# Reshaping a minibinder for an antirestriction protein

The target is an antirestriction protein from Oxalobacteraceae, possibly just one domain of it.

Target sequence: MEDSNVLQLCAAGSGAGIVARKVTDEQERMLCLPRVGGARFPLLEPTVYGVMGEICASYDGGYWDFYTLSNGGFYMAPASEQVFHLCCDNYFERDVSADTAGLIATAYAYSELSFDAHGAPFARAYERLTAYIRQRADAASIYAALD

Starting design, a 94-residue minibinder: MDKEFKERFEYAAIFLLYILEYYLAMNSNDEINEVLEEWKERIRELAKNPDKESFEKFKKIAREAYDFIGEYYDDEDEKLILKYLKRLLDFFDQ

The site on the target combines helical residues (Gln27, Met30, Leu31, Leu33, Pro34, Phe41, Pro42, Leu43, Glu45 and Pro46) with loop residues Gly38, Ala39, Arg40 and His118. The binder meets it with its first and fourth helices.

All structures and binding effects here come from computer prediction, not from the lab. Every swap is in the binder, and each candidate is built from and compared with the current lead, initially the starting design.

## 1. Positions 18, 25 and 83

This candidate has phenylalanine in place of Tyr18, aspartate in place of Ala25 and asparagine in place of Lys83. Tyr18 rests on the target's Pro34, Gly38, Ala39 and Phe41, Ala25 grazes its Arg40, and Lys83 forms a salt bridge with its Glu45.

The new sequence is predicted to bind about as tightly, so the lead stays. Phe18 keeps the tyrosine's contacts, Asp25 pairs with Arg40, and Asn83 loses Glu45. One salt bridge may simply offset the other.

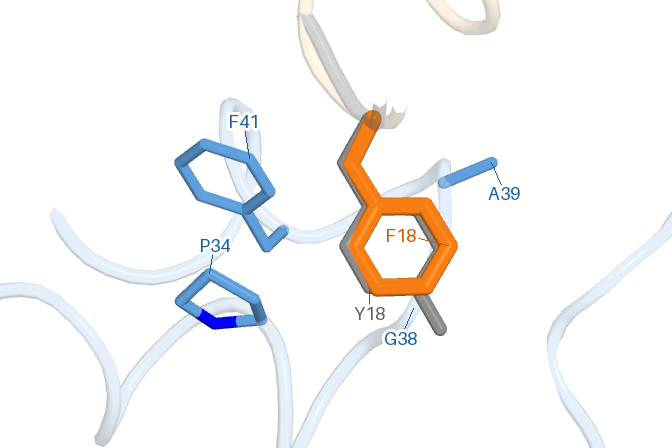
Phenylalanine (orange) in place of Tyr18 (gray), with the target's Pro34, Gly38, Ala39 and Phe41 (blue). Only one of the repeated predictions is pictured each time, with dashes for its possible hydrogen bonds; the text follows the consensus of the predictions, so the two can differ.

## 2. Positions 15 and 18

Threonine goes in place of Phe15 and alanine in place of Tyr18. Both original rings touch the target's Pro34 and Phe41, and Phe15 also reaches its Met30.

The result is likely a far poorer binder, with no reliable docking. Removing both rings probably leaves too much of this nonpolar patch uncovered.

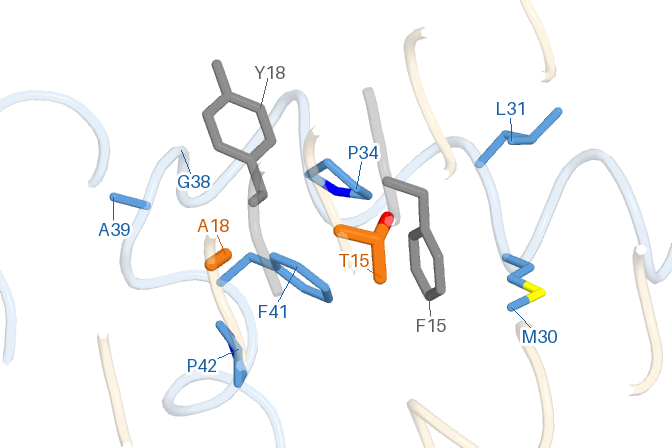
The swaps at 15 and 18, near the target's Met30, Pro34 and Phe41.

## 3. Position 25

Aspartate in place of Ala25, which only brushes the target's Arg40, now comes alone.

With it installed, the binder is expected to be superior, and it becomes the current lead. Asp25 packs against Arg40 and forms a salt bridge, offering a negative charge that alanine cannot. This suggests that the other swaps in candidate 1 together cancel a gain.

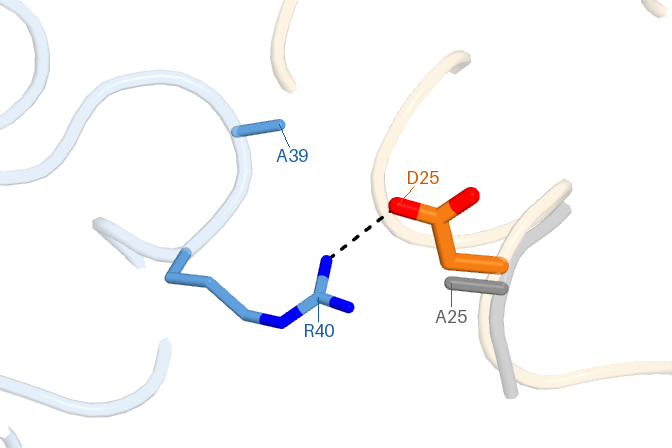
Aspartate in place of Ala25, beside the target's Ala39 and Arg40.

## 4. Positions 22 and 84

Here leucine stands in place of Tyr22 and histidine in place of Tyr84. Tyr22 lies on the target's Arg40, Pro42 and Leu43. Tyr84 covers its Leu33, Phe41 and Pro42 and hydrogen-bonds to its Glu45.

This sequence is predicted to bind far more loosely, and its placement is uncertain. Both replacements are smaller, so packing may suffer on either side of Pro42.

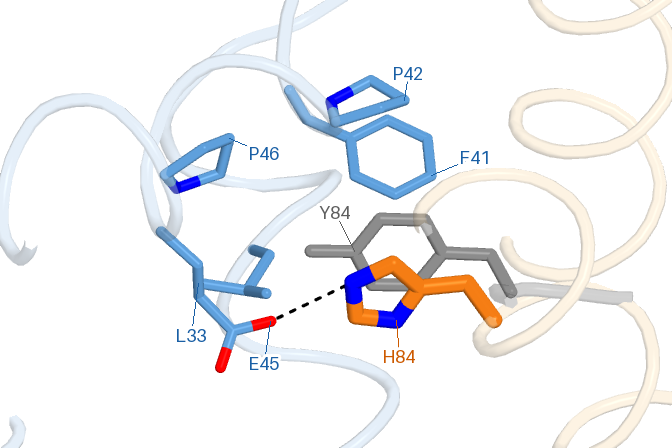
Histidine in place of Tyr84, with the target's Leu33, Phe41, Pro42 and Glu45.

## 5. Positions 8 and 88

The swaps are threonine in place of Arg8, which skims the target's Gln27, and isoleucine in place of Leu88, which sits against its Met30.

The prediction is a much poorer binder with no convincing fit. The modest original contacts hardly explain this, though both new side chains branch near the backbone, which helices tend to disfavor.

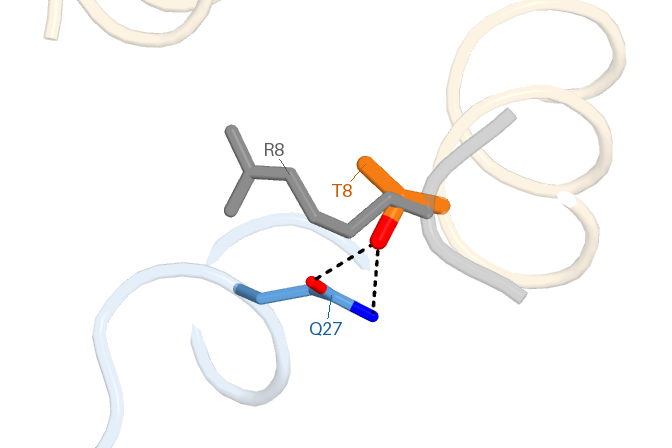
Threonine in place of Arg8, near the target's Gln27.

## 6. Positions 15, 19 and 22

This candidate carries threonine in place of Phe15, leucine in place of Ile19 and phenylalanine in place of Tyr22. On the target, Phe15 touches Met30, Leu31, Pro34 and Phe41, Ile19 touches Phe41, and Tyr22 touches Arg40, Pro42 and Leu43.

With these installed, the binder is expected to be stronger, and all three carry forward in the new lead. Thr15 keeps only Pro34 and Phe41, while Leu19 and Phe22 retain their predecessors' partners. The contacts don't explain the gain, and no single swap can claim it. Since Thr15 is tolerated here, suspicion in candidate 2 shifts toward losing Tyr18.

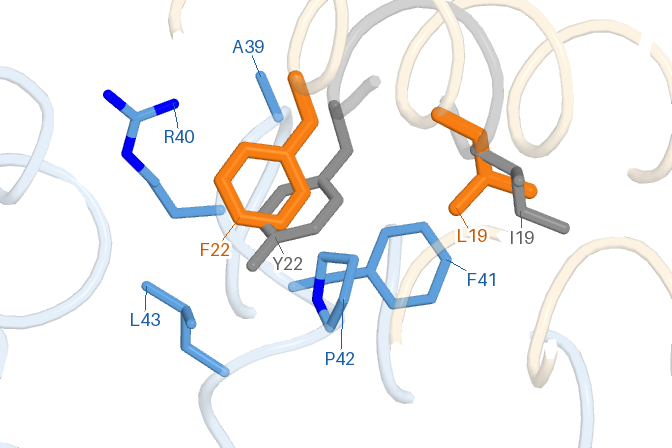
The swaps at 19 and 22, with the target's Arg40, Phe41, Pro42 and Leu43.

## 7. Position 22

Aspartate goes in place of Phe22, whose ring lies across the target's Arg40, Pro42 and Leu43.

The sequence is predicted to bind far more weakly, without a dependable position on the target. Despite the nearby arginine, a short, charged side chain seems a poor substitute for a broad nonpolar face.

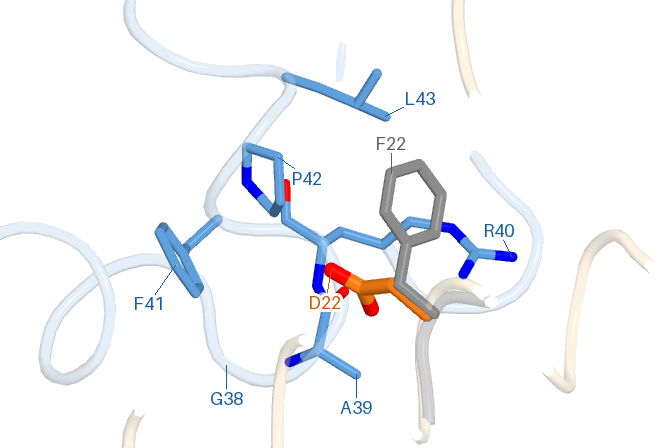
Aspartate in place of Phe22, by the target's Arg40, Pro42 and Leu43.

## 8. Positions 8 and 22

Next come leucine in place of Arg8, which now hydrogen-bonds to the target's Gln27, and isoleucine in place of Phe22, the ring over its Arg40, Pro42 and Leu43.

This is likely a far poorer binder, and it sits differently. Ile22 has no steady contact, and the binder's Thr15 and Tyr18 leave the target's Pro34. Leu8 finds the target's Met30 and Leu31, the binder's Tyr11 reaches Pro34 and Phe41, and its Glu7 pairs with the target's Arg35. These new contacts apparently cannot replace the old ones.

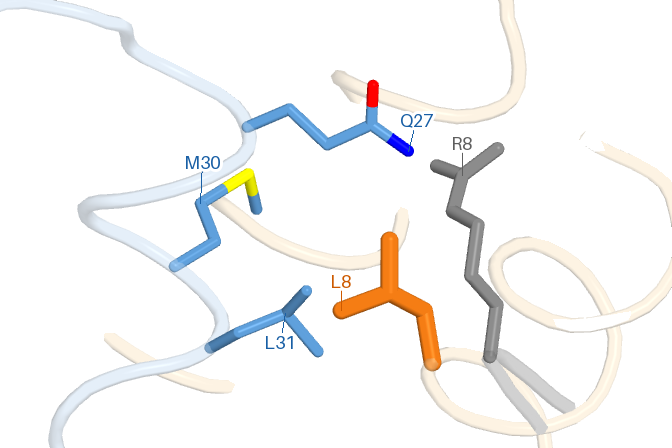
Leucine in place of Arg8, with the target's Gln27, Met30 and Leu31.

## 9. Positions 8 and 80

Leucine in place of Arg8, the partner of the target's Gln27, returns with aspartate in place of Leu80, which touches the target's Pro42, Leu43 and Pro46.

With this pair, the binder is expected to be much inferior, and no credible complex emerges. A charge against that nonpolar patch is plausibly costly, though losing Arg8 may contribute.

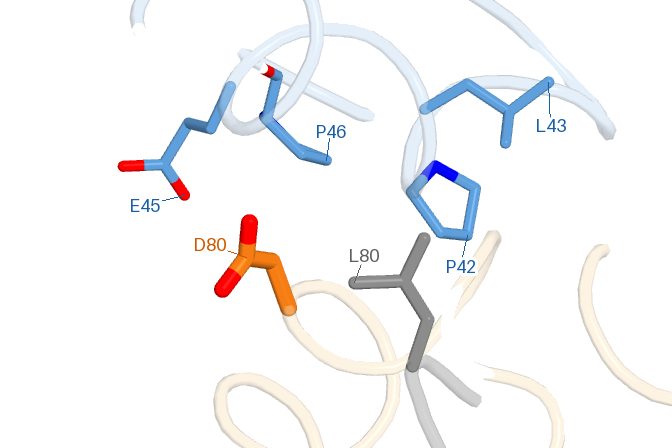
Aspartate in place of Leu80, near the target's Pro42, Leu43 and Pro46.

## 10. Position 22

Alanine goes in place of Phe22, trimming the side chain over the target's Arg40, Pro42 and Leu43 to a methyl group.

Predicted binding is far looser, and the docking is unreliable. No charge is added, so the missing ring itself seems to matter.

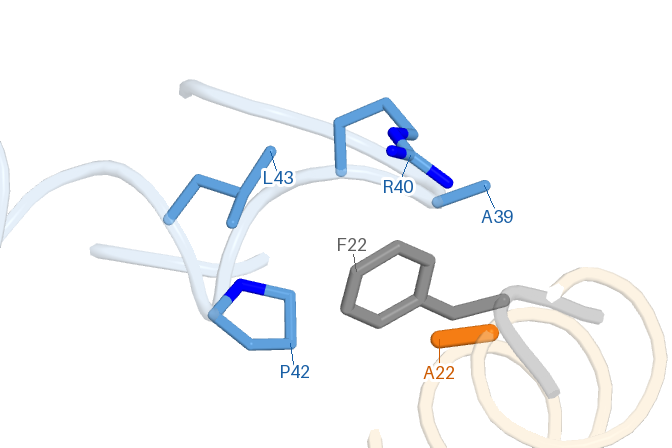
Alanine in place of Phe22, facing the target's Arg40, Pro42 and Leu43.

## 11. Positions 4, 8 and 25

This candidate has aspartate in place of Glu4, glutamine in place of Arg8 and lysine in place of Asp25. Glu4 has no steady contact, Arg8 hydrogen-bonds to the target's Gln27, and Asp25 pairs with its Arg40.

It is likely a far weaker binder than the current lead. Asp4 stays clear of the target, Gln8 only grazes Gln27, and Lys25 trades the salt bridge for a hydrogen bond and packing with the target's His118. Reversing the charge near Arg40 is a plausible cause, but it is not isolated.

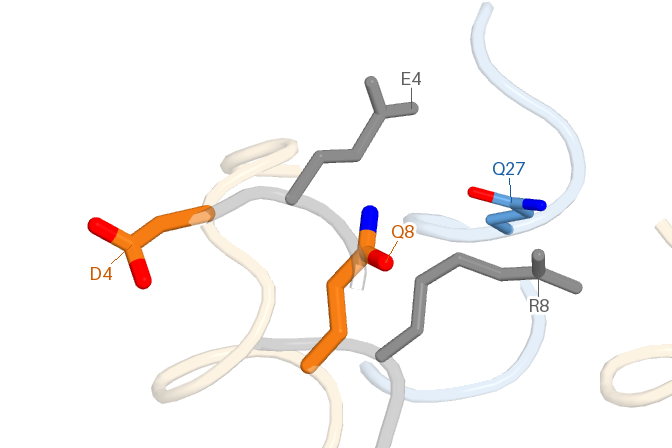
Glutamine in place of Arg8 and aspartate in place of Glu4, with the target's Gln27.

## 12. Positions 15 and 80

The swaps are asparagine in place of Thr15, which touches the target's Pro34 and Phe41, and tyrosine in place of Leu80, which touches its Pro42, Leu43 and Pro46.

With both installed, the binder is expected to be far worse, with no trustworthy placement. Asparagine may be too polar for its patch, or tyrosine too bulky.

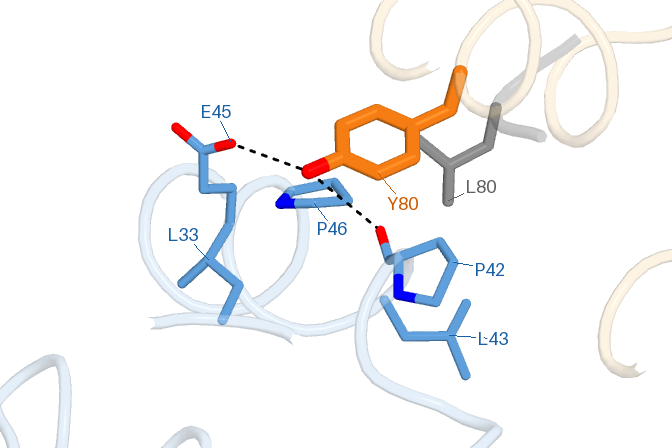
Tyrosine in place of Leu80, beside the target's Pro42, Leu43 and Pro46.

## 13. Positions 19, 22 and 25

Alanine goes in place of Leu19, tryptophan in place of Phe22 and glutamate in place of Asp25. Leu19 meets the target's Phe41, Phe22 covers its Arg40, Pro42 and Leu43, and Asp25 pairs with Arg40.

This sequence is predicted to bind much more loosely and finds no convincing fit. A ring and a negative charge both survive, so size may be the problem at any of the three positions.

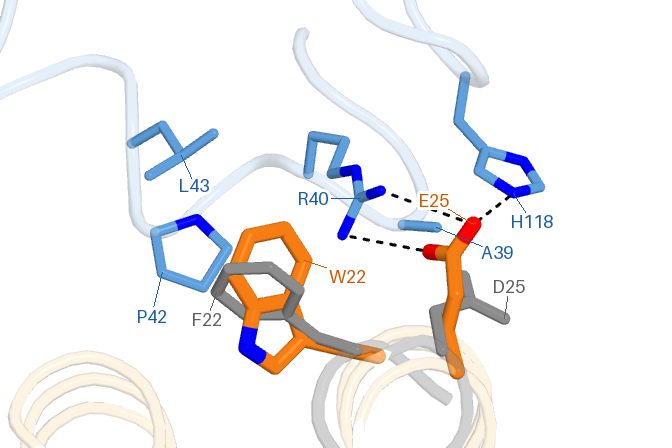
The swaps at 22 and 25, with the target's Arg40, Pro42, Leu43 and His118.

## 14. Positions 11 and 22

Here leucine stands in place of Tyr11, which rests on the target's Leu31, and glutamine in place of Phe22, which spans its Arg40, Pro42 and Leu43.

The likely result is a far poorer binder, its position unresolved. Losing the ring at 22 fits the earlier results, leaving Leu11's role unclear.

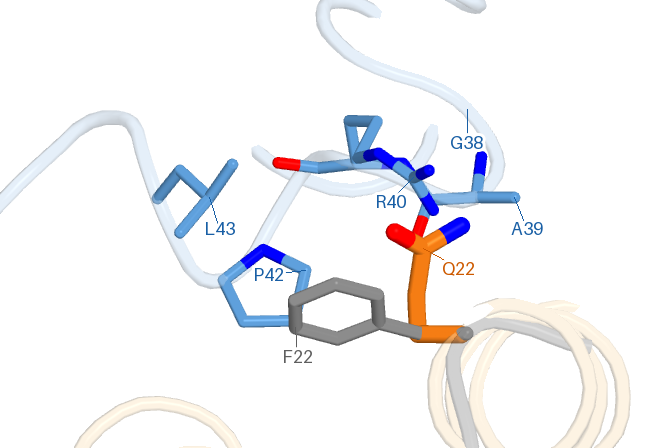
Glutamine in place of Phe22, near the target's Arg40, Pro42 and Leu43.

## 15. Positions 18 and 21

Isoleucine in place of Tyr18 comes with leucine in place of Glu21. Tyr18 covers the target's Pro34, Gly38, Ala39 and Phe41, and Glu21 leans on Ala39.

With these swaps, the binder is expected to be much inferior and does not dock convincingly. A flat ring may suit this loop better than a branched chain, though Leu21 could share the blame.

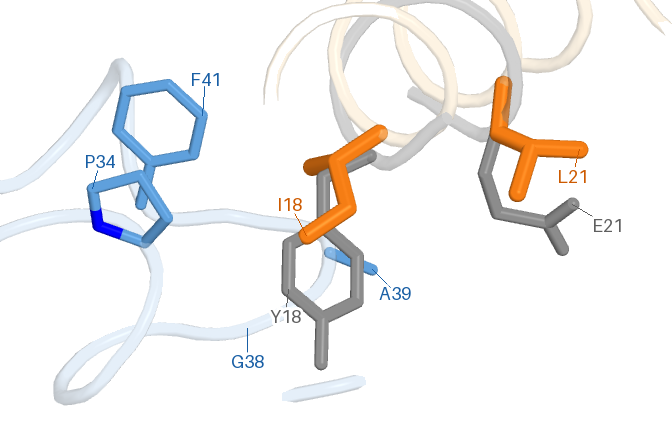
The swaps at 18 and 21, with the target's Pro34, Gly38, Ala39 and Phe41.

## 16. Position 84

Leucine goes in place of Tyr84, which packs against the target's Leu33, Phe41 and Pro42 and hydrogen-bonds to its Glu45.

The sequence is predicted to bind far less tightly. Leu84 keeps only Pro42, suggesting that the position needs tyrosine's reach, its hydroxyl or both.

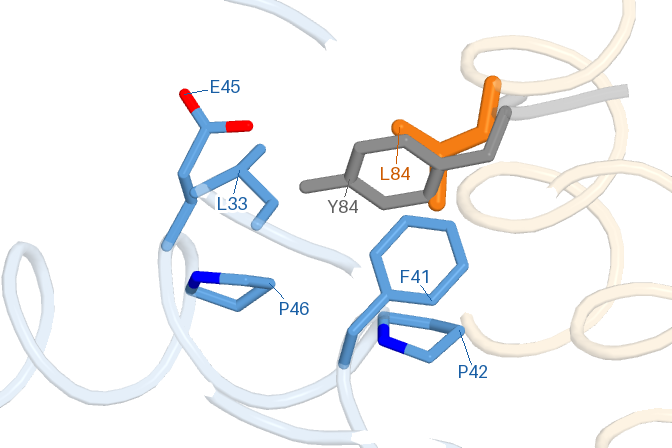
Leucine in place of Tyr84, with the target's Leu33, Phe41, Pro42 and Glu45.

## 17. Positions 4 and 11

This candidate has aspartate in place of Glu4, which makes no steady contact, and alanine in place of Tyr11, which touches the target's Leu31.

It is likely a better binder, and it becomes the current lead with both swaps. Asp4 remains off the interface, Ala11 still meets Leu31, and the binder's Phe22 gains the target's Ala39. Less bulk at 11 may let the helix settle, though a contribution from Asp4 cannot be excluded.

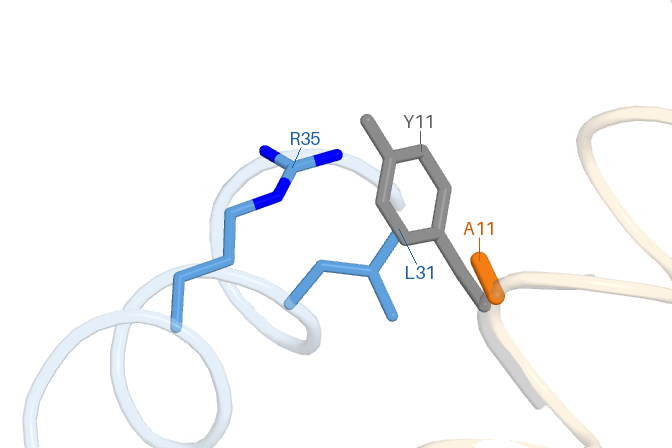
Alanine in place of Tyr11, near the target's Leu31 and Arg35.

## 18. Position 8

Lysine goes in place of Arg8, which packs against the target's Gln27.

With it installed, the binder is expected to be about equivalent, so the lead keeps arginine. Lys8 makes only glancing contact with Gln27, so its similar length and charge may matter more than that contact.

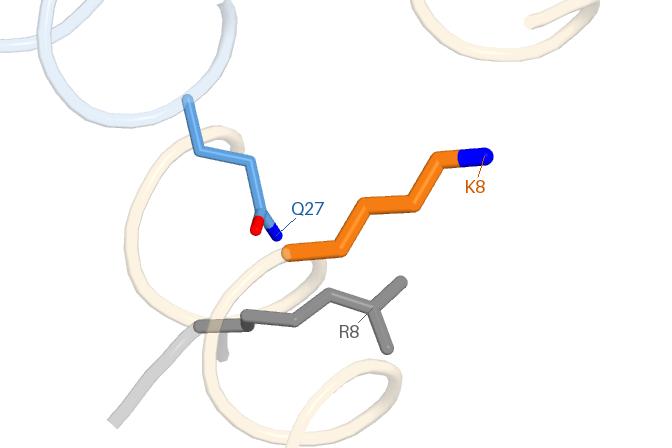
Lysine in place of Arg8, beside the target's Gln27.

## What this target wants

The best design is candidate 17, predicted to bind far better than the start, with a confidently modelled interface. It carries Asp4, Ala11, Thr15, Leu19, Phe22 and Asp25.

Final sequence: MDKDFKERFEAAAITLLYLLEFYLDMNSNDEINEVLEEWKERIRELAKNPDKESFEKFKKIAREAYDFIGEYYDDEDEKLILKYLKRLLDFFDQ

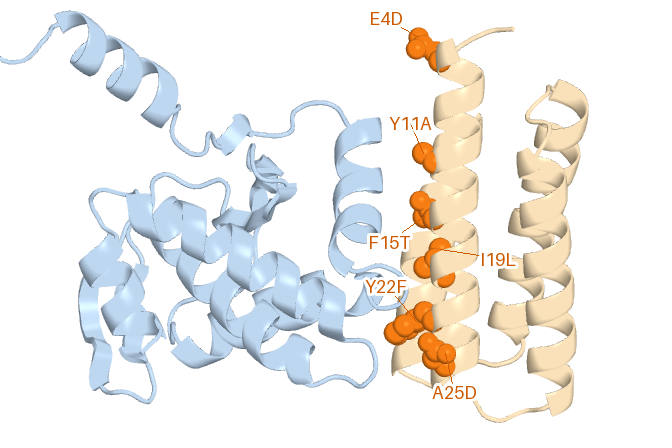
The final complex, with the target pale blue, the binder pale orange and the changed side chains as orange spheres.

The predictions favor aromatic rings around the target's stretch from Pro34 to Leu43. The clearest cases are the binder's Phe22, over Ala39, Arg40, Pro42 and Leu43, and its Tyr84, which also hydrogen-bonds to Glu45. Binder position 18 appears to want tyrosine or phenylalanine too, and leucines at 19 and 80 supply neighboring nonpolar packing.

At the edges, the models favor aspartate at 25 facing the target's Arg40, and arginine or lysine at 8 near its Gln27. In the final model, the binder's Arg87 pairs with the target's Glu45, and its Phe91 rests on Gln27 and Met30. Small side chains suffice at 11 and 15.

The predictions argue most firmly against alanine or aspartate at 22 and leucine at 84. On the weaker evidence of combined swaps, they also discourage losing the ring at 18, a positive charge at 25, and charge or extra bulk at 80.